The site on this cohesin domain-containing protein, from the Bacteroidota/Chlorobiota group, poses a mixed chemical problem. Its strands expose hydrophobic side chains, with acidic residues on one flank and basic ones on the other. A binder has to cover the greasy part while replacing the water it strips from the polar groups nearby.

Target: MSQRKTYRYKNLSVAVQDNEDVTFTVDFISDVNTSYTLVDIPGNNDPEIDDEGSALLGKGSDLRSEKTIVVCDVDNLADQEDRITINFLVNGEVIVPFDKPKSEEPRPIIVLKIKFPEP

Starting design, a 91-residue minibinder: MIKIISPDAPSKSPPDKVKVLRVLADNLNVLKYIKEKVSPNTVRVTFEIDIPDFFGQIPEDGDFEDYYEVFVALRYDGKTKLFPIKIYANQ

Modelled complex:
């Protein structure tokens, strides 16, 4: 079995207020058939995104105790695509502009590790 | 109660109906997984991971992480939880 390449972005920091809602967004610029994103947050119910869209992670104060880990599983990109281009956003701001050739890894695993400090 | 047998991930909830959504390995191949009901309140999930021959031979570098991760996504009672599991090269 061939290995799937993982792309890691481990030093991400986004300042948020205590009472600020934190929303994570996966915005596929490339056409995707199947992808799945999970976000490890405190508690027993982790947000999930099928293909593209947004998920509420919680209040800034609830997210400060540990890093938030995002795992995006790009399982099937449309056949016509030559690049995998995805914007990952927090509260409407792009934190990772992912853009890699499909030939490097057609089914990437993308891992973001994000801290949410006080401003 | 569900026990997830992993060196780095304690069980976070005791569900009795667990669905494995994903098992993803950071630069490793997951070969298979097996889900077994061990008792009325316990489910065992076992994962087999193909570790390459060079695992544990990664050059030492002070700025370099020396572990790989496995991400296990489970669903219980309509709730989903991601478990990041670290595998250290020299454990």

Every structure and outcome here is computed, and none has been confirmed by experiment. Substitutions are always in the binder, and each trial is compared with the reference, meaning the best design so far.

## Trial 1: D26R, F71L, L82Q

Binder loop residue D26 hydrogen-bonds to target T6 and pairs with R8. On the binder's strands, F71 covers target V71 and V111, while L82 rests against L38, D40 and V71. Adding D26R, F71L and L82Q should make binding much weaker.

No reliable pose emerges. Placing a positive charge near target R8 and thinning the hydrophobic cover are both plausible causes.

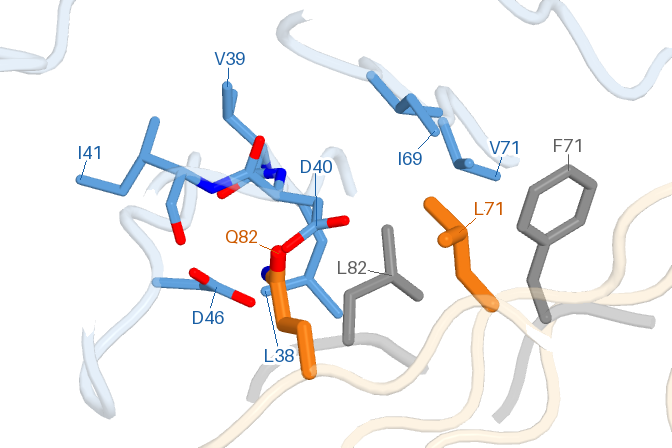
L82Q and F71L laid onto the earlier pose near target L38, D40 and V71, with old side chains gray, new ones orange and target residues blue. Each close-up shows one of several predicted models, with close polar atoms joined by dashes; a bond that most other predictions lack is treated as absent in the text.

## Trial 2: A25G, I58T, K81H

Binder A25 grazes target T6 and I109, and loop residue I58 has no lasting contact. Strand residue K81 forms salt bridges with target D40 and D46 and bonds to the backbone of I41 and G43. Carrying A25G, I58T and K81H, the binder is predicted to attach far more firmly, and this becomes the reference.

G25 and T58 add little directly, and H81 only brushes target N44 and D46. Binder D26 loses its salt bridge to target R8 but gains backbone-mediated bonds with T6. The loop may settle better, though the contacts neither explain so large a gain nor single out a substitution.

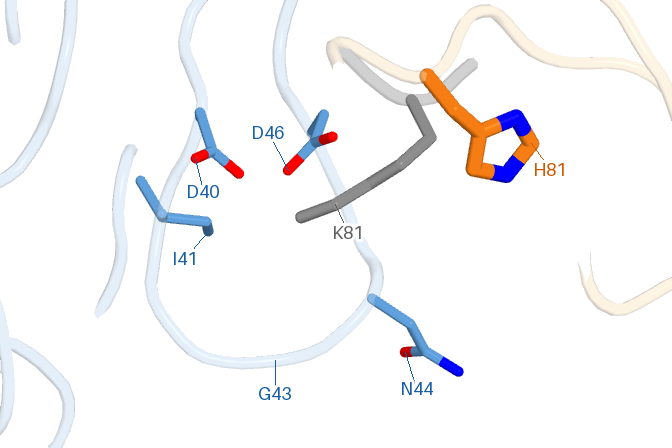
K81H beside target D40, N44 and D46.

## Trial 3: D26F, E69D

Binder D26 hydrogen-bonds with target T6, and strand residue E69 pairs with target R8 and K113. The prediction for D26F with E69D is greatly weakened binding.

D69 keeps its salt bridges, but F26 only skims target R4, K5 and T6, and binder N27 loses its main-chain pairing with R4. That makes the ring, which cannot replace aspartate's hydrogen bonding, the likelier culprit.

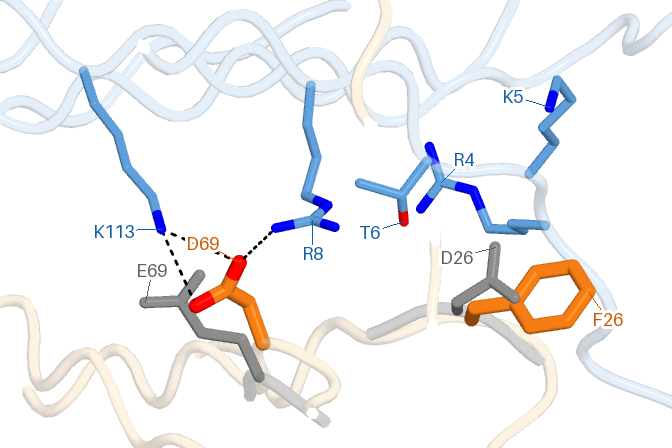
D26F and E69D with target R4, T6, R8 and K113.

## Trial 4: N27D, D63K, L82Y

Binder loop residue N27 lies against target Q3 and bonds to the backbone of R4. D63 has no persistent partner, and L82 contacts target L38, D40 and D46. If N27D, D63K and L82Y are introduced, the computed verdict is severe impairment.

The complex cannot be placed with confidence. Aspartate lacks asparagine's side-chain donor, and tyrosine may crowd the leucine's site, but neither effect is isolated.

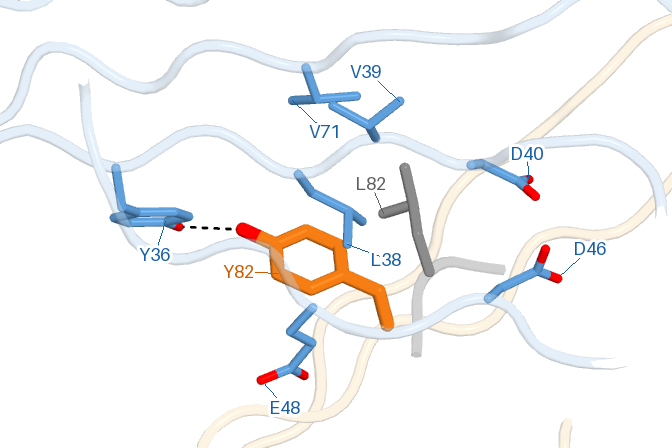
L82Y near target L38, D40, D46 and V71.

## Trial 5: R22E, L24Y

On one binder strand, R22 leans on target Y36 and pairs with D73, while L24 meets D73 and I109. Introduce R22E and L24Y and you get no real shift in predicted binding, so the reference stays.

E22 gives up both partners, whereas Y24 reaches target V71 and adds a hydrogen bond to D73. Either the changes offset each other or neither matters much.

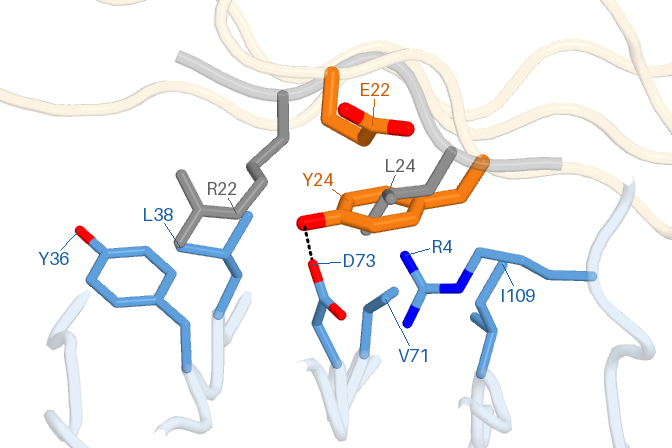
L24Y and R22E with target Y36, V71, D73 and I109.

## Trial 6: D26I

Binder D26 engages target T6 through both its side chain and its backbone. Adding D26I should make binding much weaker.

I26 still touches target T6 but no longer hydrogen-bonds to it. Binder N27 also loses its bonds to target R4, as does binder Q57 to T6. This lone substitution suggests that aspartate organizes the surrounding polar network, consistent with the results for arginine and phenylalanine.

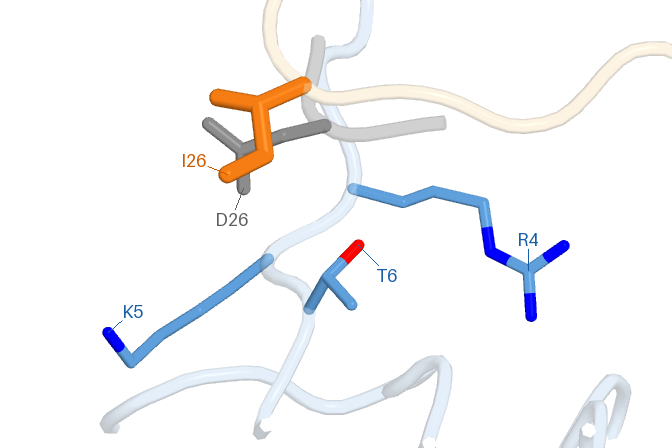
D26I beside target R4, K5 and T6.

## Trial 7: H81N

Binder H81 makes only glancing contact with target N44 and D46. Carrying H81N, the binder is expected to attach more firmly, and this is the new reference.

N81 bonds to the backbone of target N44 and N45. Binder K79 now lies against those residues too, and binder T80 pairs with the main chain of target D46. The amide probably reaches this loop's backbone more readily than the histidine ring does.

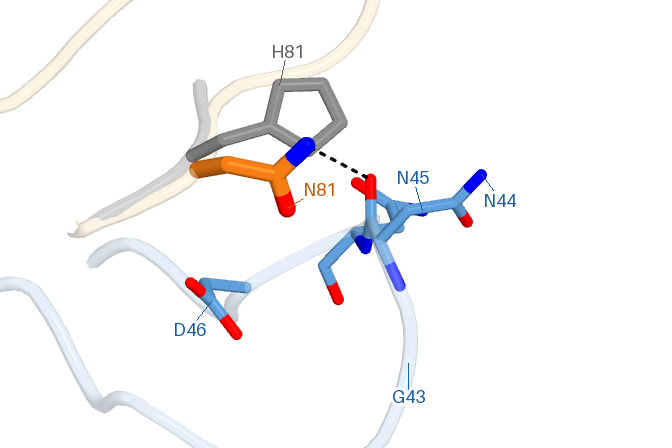
H81N with target N44, N45 and D46.

## Trial 8: Y67A, T80V

Binder loop residue Y67 hydrogen-bonds to target R8 and K113. Strand residue T80 sits against target L38, bonds to E48 and pairs with the backbone of D46. Together, Y67A and T80V sharply weaken modelled binding.

A67 loses contact with the target, while V80 keeps the packing and backbone pairing but drops the bond to E48. Both remove a hydroxyl, although losing the whole tyrosine side chain may be the greater cost.

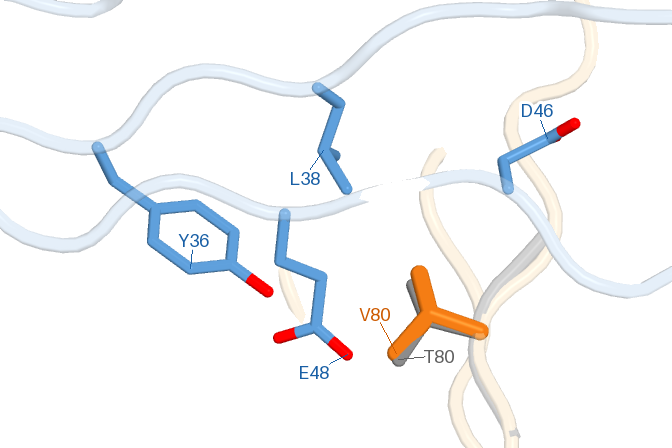
T80V near target L38, D46 and E48.

## Trial 9: P14S

P14 sits in a binder loop with no regular target contact. If P14S is introduced, the predicted verdict is essentially no change, and it is not kept.

Serine also stays clear of the target, so any added flexibility seems unimportant here.

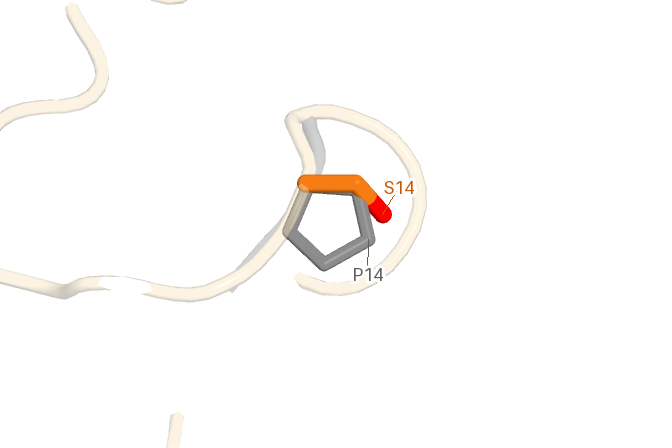
P14S, with no target residue close enough to draw.

## Trial 10: N27L, T80N

Binder N27 bonds to the backbone of target R4, and T80 contacts target L38, D46 and E48. Introduce N27L and T80N and you get a steep decline in predicted binding.

There is no dependable pose to inspect. Leucine cannot supply the side-chain bond to target R4, and asparagine may sit poorly against L38, but their shares are unknown.

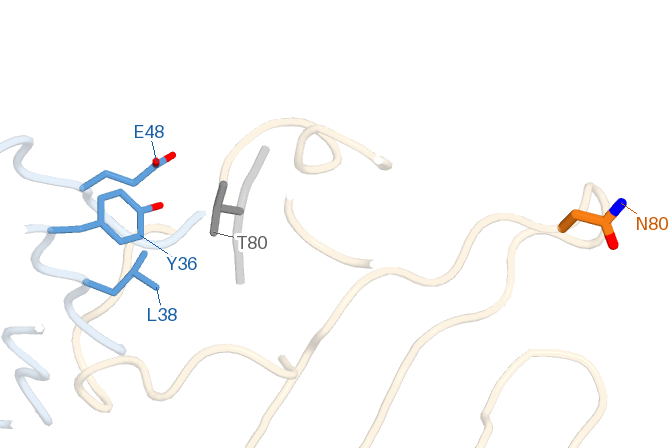
T80N laid onto the earlier pose near target Y36, L38 and E48.

## Trial 11: F64Y, N81K

Binder loop residue F64 has no sustained target contact, and N81 bonds to the backbone of target N44 and N45. Adding F64Y and N81K should make binding tighter, and the pair enters the reference.

Y64 finds no steady partner either. The restored K81 pairs with target D40 and D46 and bonds to the backbone of I41 and G43. Its charge suits this acidic loop and is the likelier source of the gain, though F64Y may contribute. This also suggests that trial 2 improved despite losing the lysine.

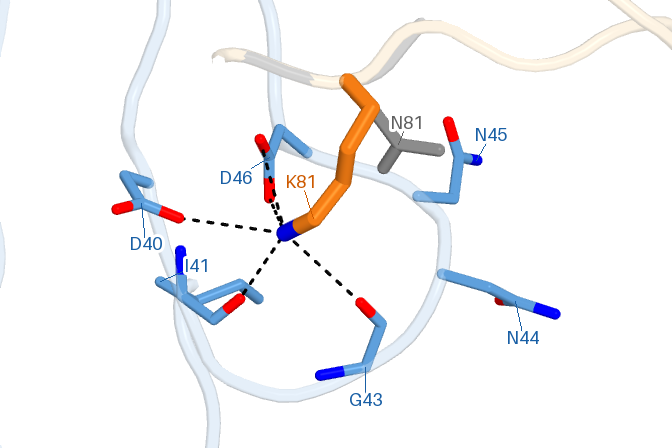
N81K with target D40, I41, G43 and D46.

## Trial 12: T80Q

Binder T80 contacts target L38, hydrogen-bonds to E48 and uses its backbone to engage N45 and D46. Carrying T80Q, the binder should attach about as firmly as before, so threonine stays.

Q80 retains the packing and main-chain pairing, and adds a bond to the backbone of target D46 while losing those to E48 and N45. The E48 bond therefore looks replaceable, which casts more suspicion on Y67A in trial 8.

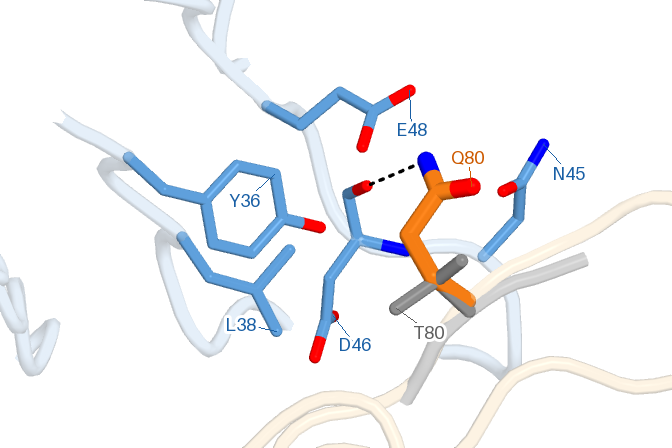
T80Q near target L38, D46 and E48.

## Trial 13: K81F

Binder K81 holds target D40 and D46 and the backbone of the loop between them. K81F is computed to weaken binding greatly.

F81 touches only target N44, and binder T80 loses its backbone bonds to target N45 and D46. Unlike lysine, asparagine or even histidine, phenylalanine offers no polar group, which probably leaves this loop's oxygens poorly satisfied.

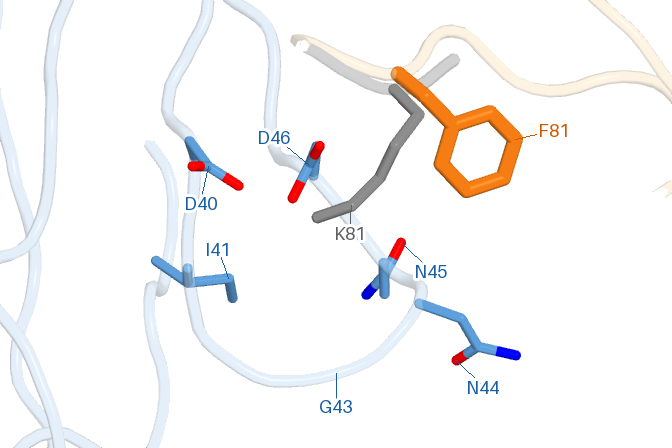
K81F beside target D40, N44 and D46.

## Trial 14: L24R, N27Y, D63Y

Binder L24 contacts target D73 and I109, N27 bonds to the backbone of target R4, and D63 just reaches target K10. If L24R, N27Y and D63Y are introduced, the predicted verdict is impairment.

R24 gains a salt bridge to target D73 but comes close to the like-charged R4. Y27 keeps only the contact with target Q3, and Y63 remains peripheral. Repulsion and lost hydrogen bonds plausibly outweigh the new ion pair.

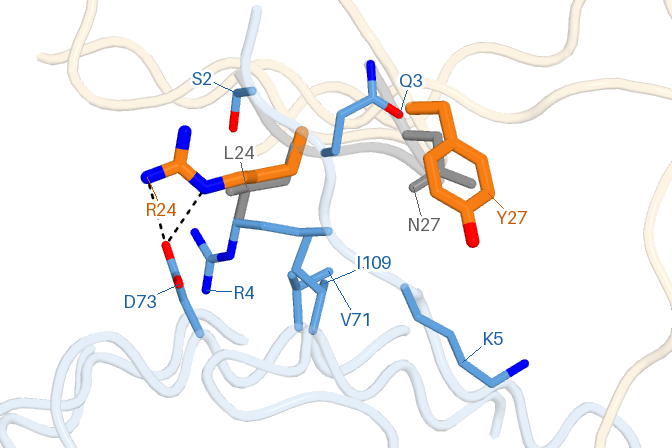
N27Y and L24R with target Q3, R4, D73 and I109.

## Trial 15: L21V, N27Y, L82F

Binder strand residue L21 grazes target Y36, N27 engages target Q3 and R4, and L82 covers target L38, D40 and V71. Introduce L21V, N27Y and L82F and you get a large drop in expected binding.

All the new side chains touch more of the target, with F82 reaching I69. However, position 27 loses its side-chain bond to target R4, and binder T80 and K81 lose bonds to target N45 and I41. The bulkier F82 may be displacing its neighbors.

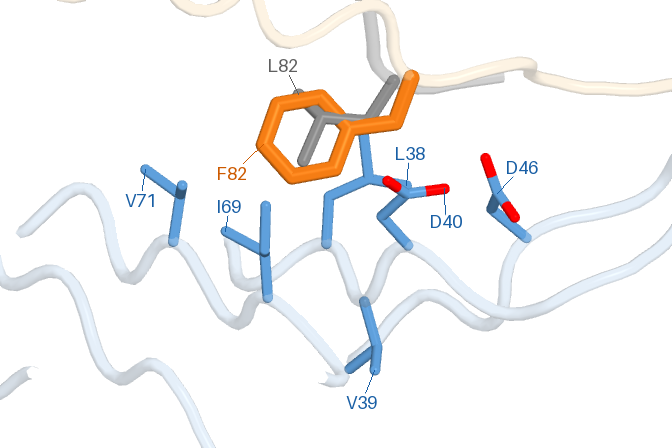
L82F among target L38, D40, I69 and V71.

## Trial 16: L24K, E65I

Binder L24 lies against target D73 and I109, and loop residue E65 forms salt bridges with target R8 and K10. Adding L24K and E65I should make binding much weaker.

No trustworthy pose results. Isoleucine removes a charge that complements the basic patch, and lysine may repel target R4, so either could be responsible.

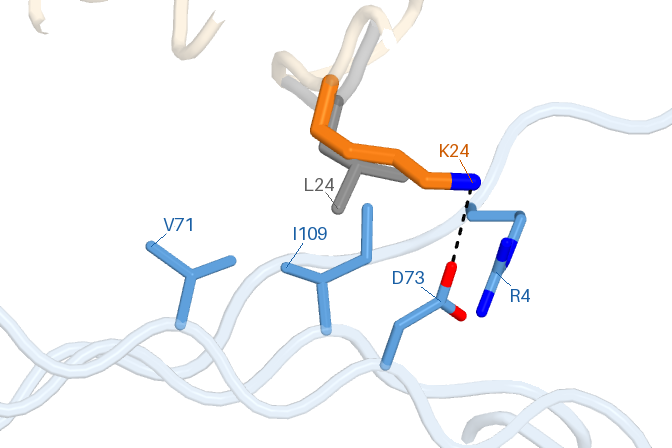
L24K near target R4, D73 and I109.

## Trial 17: R22L

Binder R22 rests on target Y36 and pairs with D73. Carrying R22L, the binder is predicted to attach with about equal firmness, leaving the reference unchanged.

L22 keeps the contact with target Y36 without the salt bridge. As trial 5 hinted, that ion pair seems dispensable.

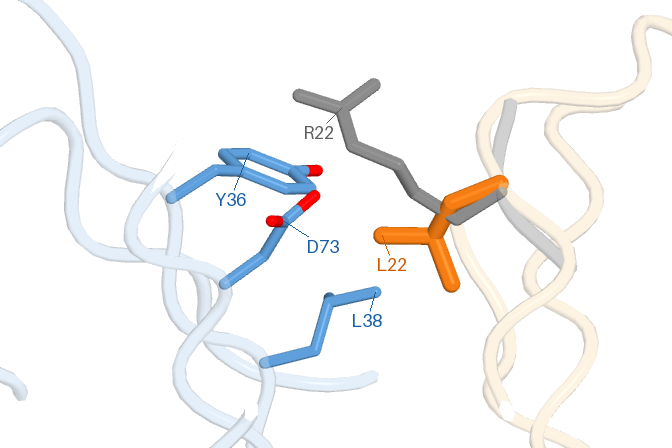
R22L beside target Y36, L38 and D73.

## Trial 18: D63E

Binder D63 makes marginal contact with target K10. D63E leaves predicted binding essentially as is and is not carried forward.

E63 is just as loosely engaged, so the extra reach apparently buys nothing.

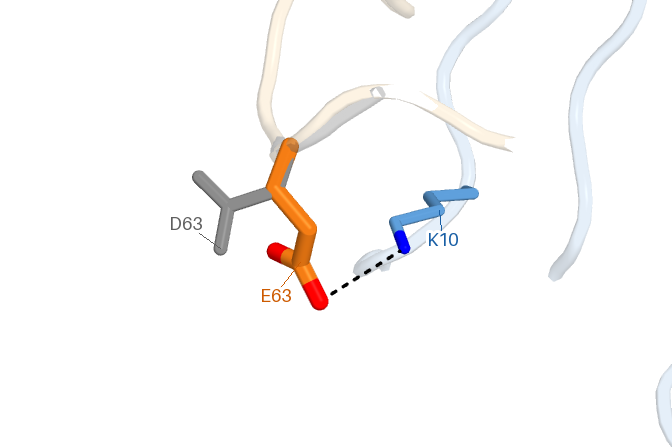
D63E near target K10.

## What this target wants

The best design comes from trial 11 and is predicted to bind far better than the start, with a confidently modelled interface. It carries A25G, I58T and F64Y, with position 81 back at lysine.

Final design: MIKIISPDAPSKSPPDKVKVLRVLGDNLNVLKYIKEKVSPNTVRVTFEIDIPDFFGQTPEDGDYEDYYEVFVALRYDGKTKLFPIKIYANQ

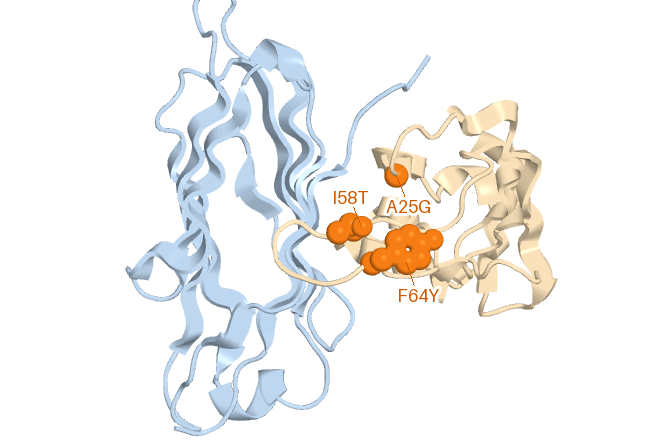
The final complex, with the target pale blue, the binder pale orange and side chains that differ from the start as orange spheres.

None of these substitutions makes substantial target contact, so their benefit is probably indirect. Binder Q57, P59, E60 and D61 now lie along target Y7 to N11, with E60 also pairing with target K100. Better seating of that loop may account for the gain.

At the target's N-terminal stretch, the predictions favor small hydrogen-bonding side chains, with the clearest evidence for binder D26 and support from combined trials for N27. At the acidic loop around target D40 to D46, they favor lysine at binder position 81, with asparagine preferable to histidine. They also favor keeping binder E65, Y67 and an acid at 69 opposite target R8, K10 and K113, and hydrophobic F71 and L82 over target L38, V71 and V111, although these positions are never changed alone.

Binder positions 14, 22, 63 and 80 each tolerate a substitution. The clearest things to avoid are hydrophobic side chains at 26 and 81. More tentatively, the predictions disfavor a positive charge at 24, replacing N27, and bulkier or polar residues at 82.